Client: A helix methionine sits in the middle of this site on the acyl carrier protein from Solitalea. How does the nanobody meet it?

Target: MNNTEKLINVFSNALGINKEKVNEQLSYQSVKQWDSMAHMVLVAEIEDSFNINIQDKDITQMDTFGNTRNLLEKYNVQFD

Starting nanobody: QVQLQESGGGLVQPGGSLRLSCAASGTTDSLELLGWYRQAPGKERELVASIWRDGSAKYAESVEGRFTISRDNVKNTLYLQMNSLKPEDTAMYYCRDFVSKSWGQGTQVTVSS

Consultant: All structures and outcomes here are computed predictions, with nothing measured experimentally. Numbering is sequential along each chain, without an antibody scheme. That methionine is target Met37, and binder Leu33, Trp52 and Lys58 lie against it. Binder Phe98 covers target Val41 and Ala44, while binder Lys58, Arg96 and Lys101 pair with target Asp35, Asp48 and Glu47, respectively.

Client: What does Ser50Leu do in the binder's CDR2?

Consultant: The mutant ranks lower. Serine only grazes target Met37, and with leucine the complex has no reliable placement, so the cause is unclear.

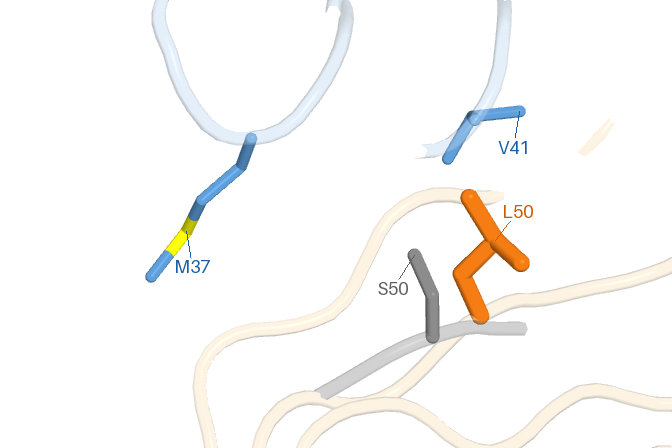
Ser50Leu near target Met37 and Val41, with the old side chain gray, the new one orange and target residues blue. The close-ups each come from a single predicted structure, whose polar contacts are dashed; only those that persist from model to model count as bonds in the text.

Client: And Ser56Asp, in the same loop?

Consultant: Computed binding goes up, making this the parent, the design that subsequent substitutions build on. Both residues only brush target Met37, but binder Lys58 gains a hydrogen bond to the backbone of target Gln33, suggesting an indirect benefit.

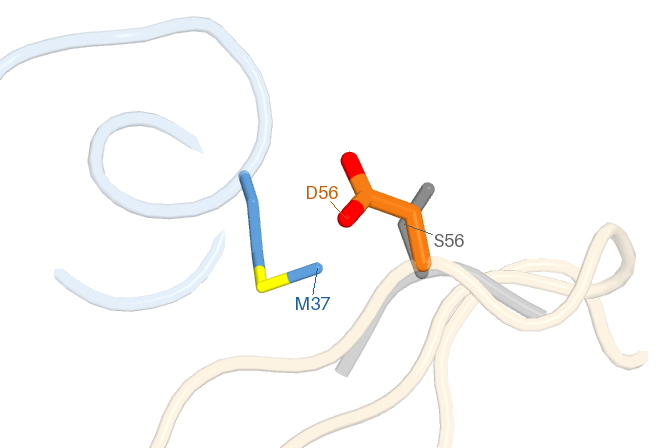
Ser56Asp beside target Met37.

Client: What about Leu33Phe in CDR1, with Trp52Phe and Lys58Thr in CDR2?

Consultant: A large predicted loss, with no dependable pose. All three parent residues contact target Met37, and threonine cannot keep lysine's salt bridge to target Asp35. Any of the substitutions could contribute.

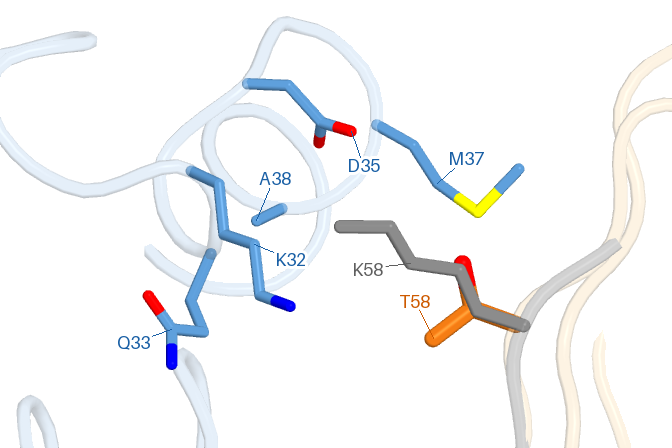
Lys58Thr overlaid on the parent's pose, near target Gln33, Asp35 and Met37.

Client: Ile51Phe, Asp56Ile and Ala57Phe, all in CDR2?

Consultant: This mutant ranks far lower and cannot be placed with confidence. The replaced residues hardly reach target Met37, so their contacts explain little. The added hydrophobic bulk may distort the loop.

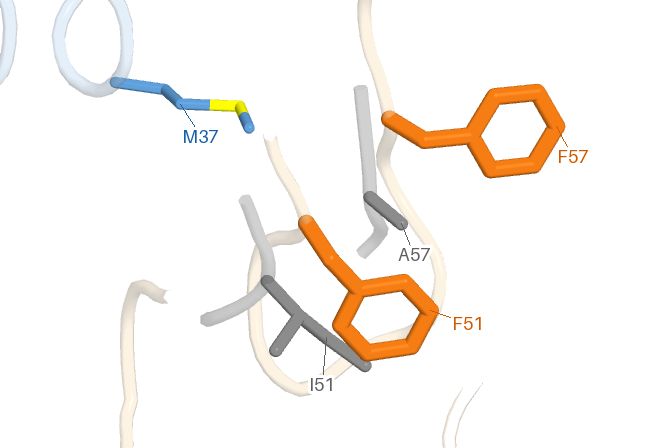
Ala57Phe and Ile51Phe near target Met37.

Client: Suppose Leu33Ser, Ile51Phe and Trp52Val come together?

Consultant: They are predicted to destabilize the complex greatly, leaving its arrangement uncertain. Binder Leu33 and Trp52 both cover target Met37 and Met40. Shrinking both may expose those methionines, though Ile51Phe could also matter.

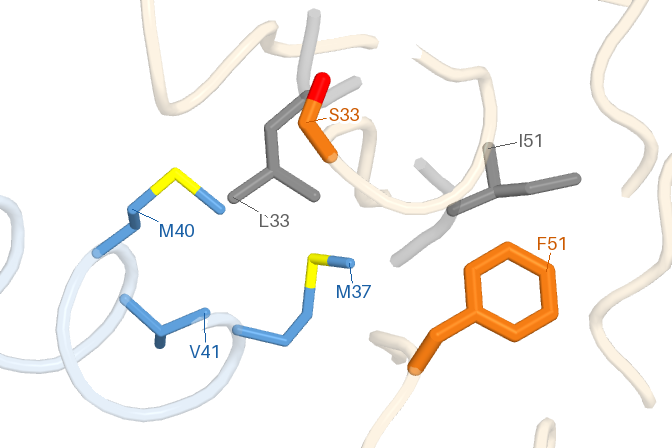
Leu33Ser and Ile51Phe with target Met37, Met40 and Val41.

Client: Leu33Ile alone?

Consultant: Computed binding goes down. Isoleucine keeps leucine's contacts with target Met37 and Met40, but binder Lys58 loses its hydrogen bond to target Gln33. Branching closer to the backbone may shift the fit.

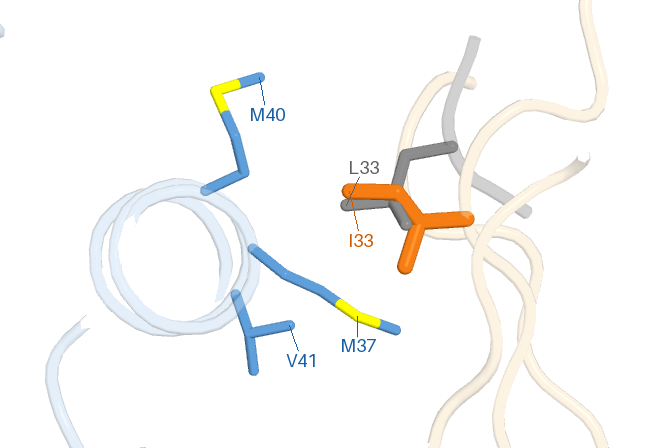
Leu33Ile beside target Met37, Met40 and Val41.

Client: How about Leu33Tyr and Trp52Phe, plus Phe98Met in CDR3?

Consultant: That is predicted to impair binding severely, and no trustworthy pose emerges. It alters two hydrophobic patches at once, over target Met37 and Met40 and over target Val41 and Ala44, so the blame cannot be assigned.

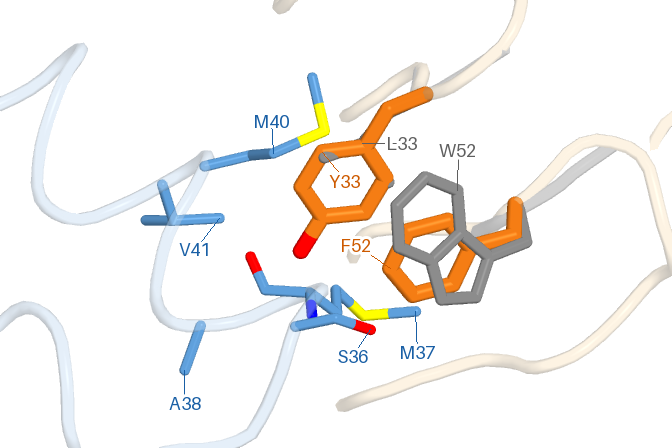
Leu33Tyr and Trp52Phe superimposed on the parent's pose, near target Ser36, Met37 and Met40.

Client: And Leu33Trp by itself?

Consultant: It ranks far lower, without a reliable docking position. Leucine fits against target Met37 and Met40, and the much larger indole ring plausibly crowds that space.

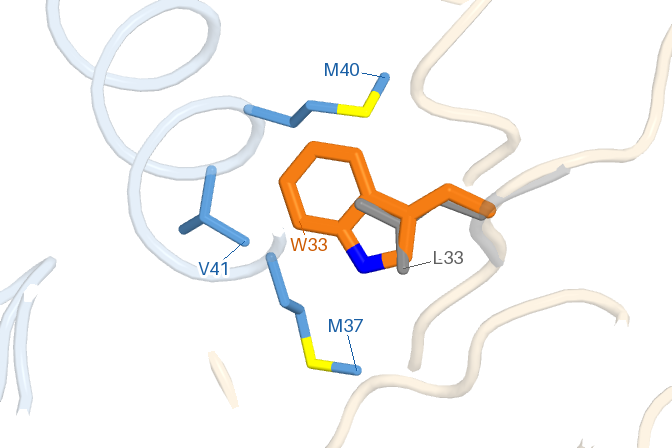
Leu33Trp placed on the parent's pose, with target Met37, Met40 and Val41.

Client: What happens with Trp52Asn?

Consultant: A predicted gain, and the mutant becomes the parent. Tryptophan touches target Ser36, Met37 and Met40, whereas asparagine keeps only Met37, and binder Lys58 loses its bond to target Gln33. The contacts don't explain the gain, though a small polar residue may sit more comfortably here.

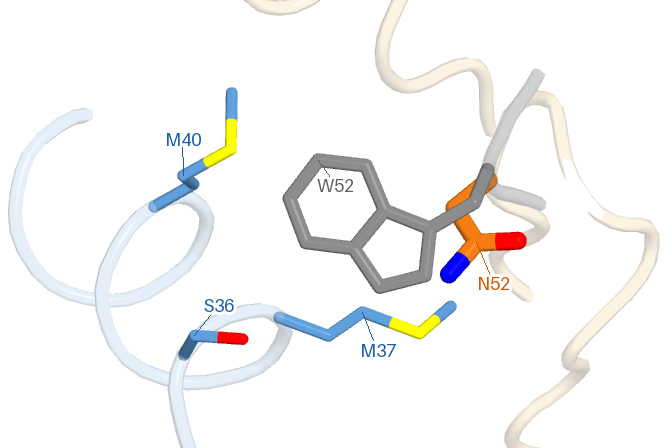
Trp52Asn beside target Ser36, Met37 and Met40.

Client: Ser50Tyr and Asp56Asn, with Val99Asn in CDR3?

Consultant: Together they are predicted to stabilize the complex, and all three carry forward. Tyrosine rests against target Met37 and Val41, which serine scarcely reaches. Binder position 56 still just skims Met37, and position 99 loses a marginal contact with target Met40. The flat ring may fit where leucine's branched chain does not, but its contribution isn't isolated.

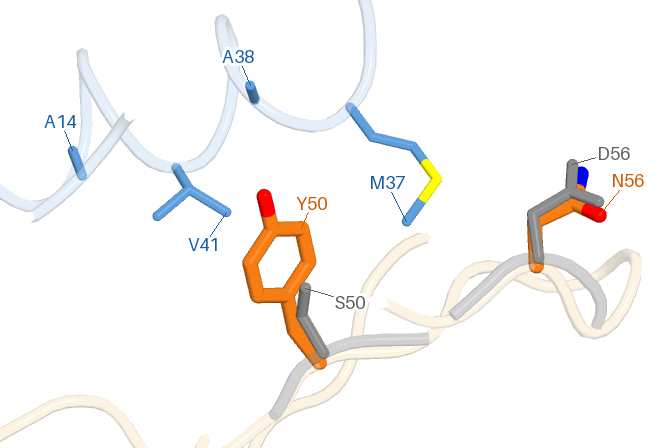
Ser50Tyr and Asp56Asn with target Ala14, Met37, Ala38 and Val41.

Client: What of Leu33Gly, Tyr50Met and, in CDR3, Arg96Glu?

Consultant: Computed binding drops steeply, and the pose becomes uncertain. Glycine removes a side chain from target Met37, methionine replaces the ring over target Val41, and glutamate would probably repel target Asp48, arginine's salt-bridge partner.

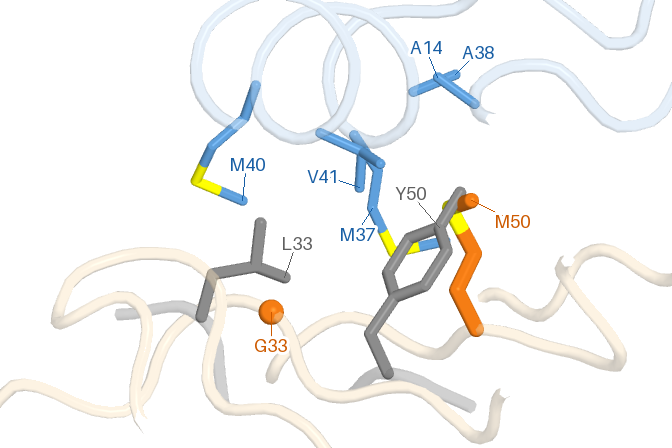
Tyr50Met and Leu33Gly near target Met37, Met40 and Val41.

Client: Lys58Asn on its own?

Consultant: A predicted loss. The salt bridge to target Asp35 disappears, and asparagine merely brushes target Leu15 and Gly16. New contacts elsewhere, including a hydrogen bond from binder Tyr50 to the backbone of target Ala14, don't compensate, suggesting that the charge pair matters.

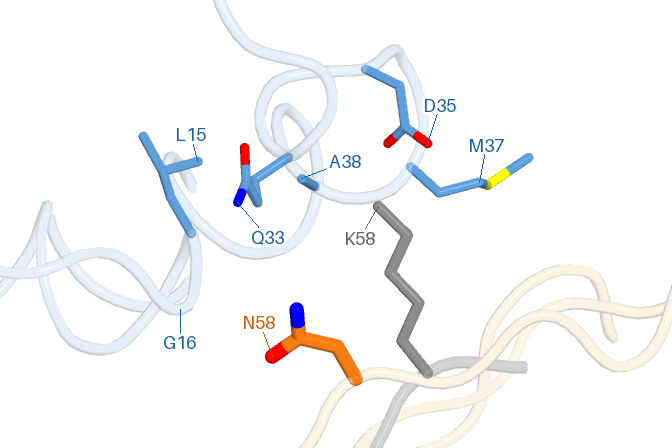
Lys58Asn with target Leu15, Gly16 and Asp35.

Client: Leu33Ile, Tyr50Ser and Asn52Phe?

Consultant: The mutant ranks far below the parent and has no convincing pose. All three positions contact target Met37. Losing the tyrosine ring or restoring bulk at binder position 52 could each hurt, as could the isoleucine.

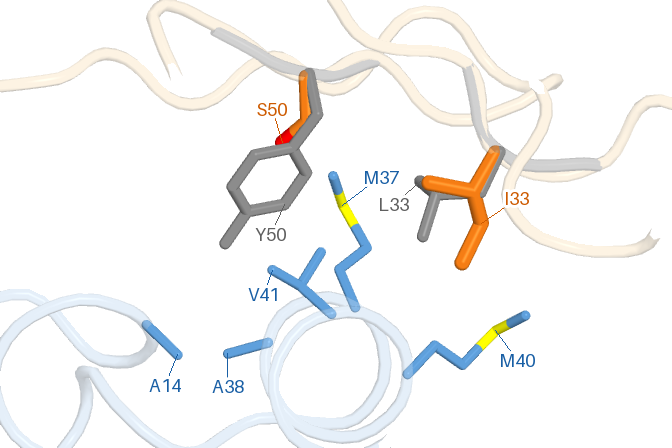
Leu33Ile and Tyr50Ser overlaid on the parent's pose, near target Met37, Met40 and Val41.

Client: What does Phe98Leu do?

Consultant: It is predicted to impair binding greatly. Phenylalanine lies against target Val41 and Ala44, while leucine hardly reaches either. These small helix residues seem to need a broad ring to cover them.

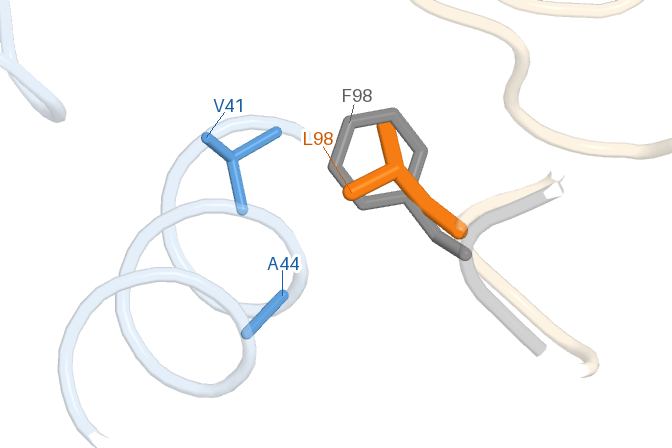
Phe98Leu beside target Val41 and Ala44.

Client: And Leu33Ile with Ile51Gly and, in CDR3, Lys101Arg?

Consultant: This mutant ranks higher and becomes the parent. Binder Ile33 reaches target Met40 as well as Met37, while position 51 stays peripheral. Arginine keeps the salt bridge to target Glu47, loses a hydrogen bond to target Asn53 and adds contact with target Ala44. Binder Tyr50 now bonds to the backbone of target Ala14 and meets Ala38, and binder Asn56 settles against target Met37. Since Leu33Ile alone ranks lower in an earlier parent, either its effect depends on its surroundings or the other substitutions outweigh it.

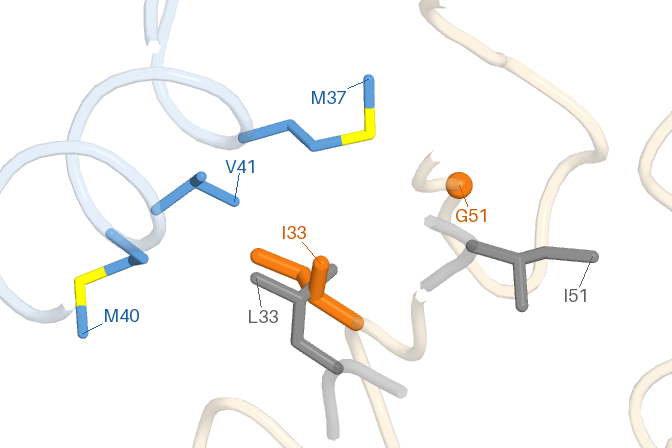
Leu33Ile and Ile51Gly with target Met37, Met40 and Val41.

Client: Gly51Tyr, Asn56Met and Arg96Lys?

Consultant: A large predicted loss, with no reliable placement. In the parent, binder Asn56 contacts target Met37, and binder Arg96 bridges target Glu45 and Asp48. Crowding in CDR2 and weaker charge pairing are both possible causes.

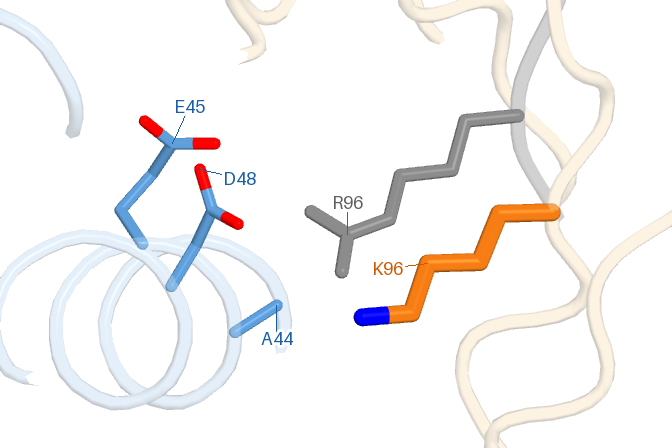
Arg96Lys near target Ala44, Glu45 and Asp48.

Client: What about Arg96Lys alone?

Consultant: Computed binding goes down. Lysine keeps the salt bridge to target Asp48 but loses Glu45. Arginine's broad guanidinium group appears better able to span both acids.

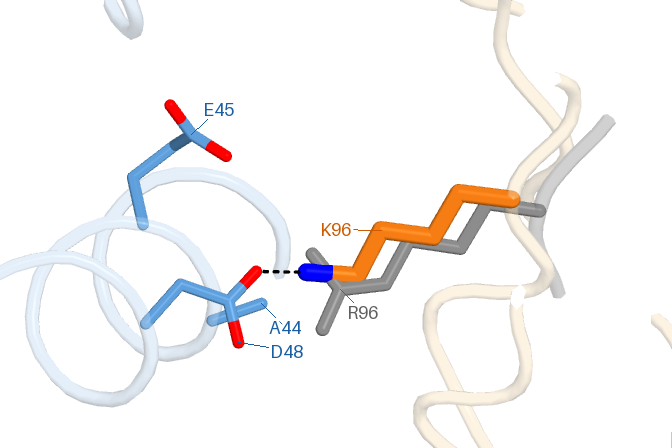
Arg96Lys beside target Ala44, Glu45 and Asp48.

Client: Which design is best overall?

Consultant: The one carrying Leu33Ile, Ser50Tyr, Ile51Gly, Trp52Asn, Ser56Asn, Val99Asn and Lys101Arg. It ranks far higher than the start, and its interface is predicted with confidence.

Final nanobody: QVQLQESGGGLVQPGGSLRLSCAASGTTDSLEILGWYRQAPGKERELVAYGNRDGNAKYAESVEGRFTISRDNVKNTLYLQMNSLKPEDTAMYYCRDFNSRSWGQGTQVTVSS

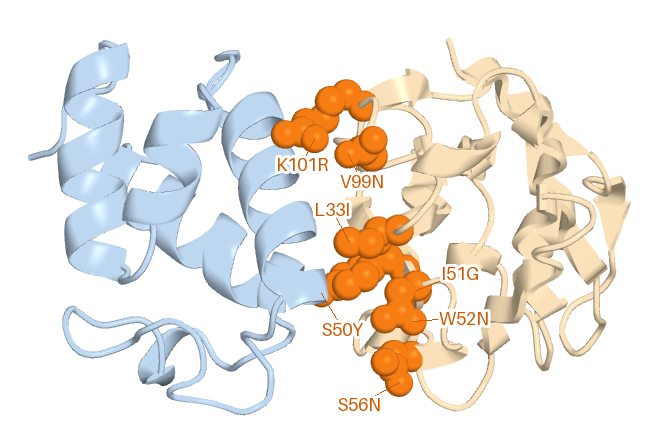
The whole final complex, with the target pale blue, the binder pale orange and side chains that differ from the start as orange spheres.

Client: So what does this target want from a binder?

Consultant: The predictions favor a closely fitted hydrophobic center flanked by positive charges. On the binder, that means a medium aliphatic residue at position 33 against target Met37 and Met40, tyrosine at 50 over target Met37, Ala38 and Val41, and phenylalanine at 98 over target Val41 and Ala44. At binder position 52, asparagine is preferred to tryptophan.

Around that center, they favor binder Lys58 opposite target Asp35, binder Arg96 spanning target Glu45 and Asp48, and a basic residue at 101 facing target Glu47. The binder's framework Tyr37 also hydrogen-bonds to target Glu45, though no mutant tests it.

They disfavor tryptophan at binder position 33, leucine at 50 or 98, lysine at 96 and losing the charge at 58. Binder Tyr50, Gly51, Asn56, Asn99 and Arg101 arrive only in combinations, so their individual value remains uncertain.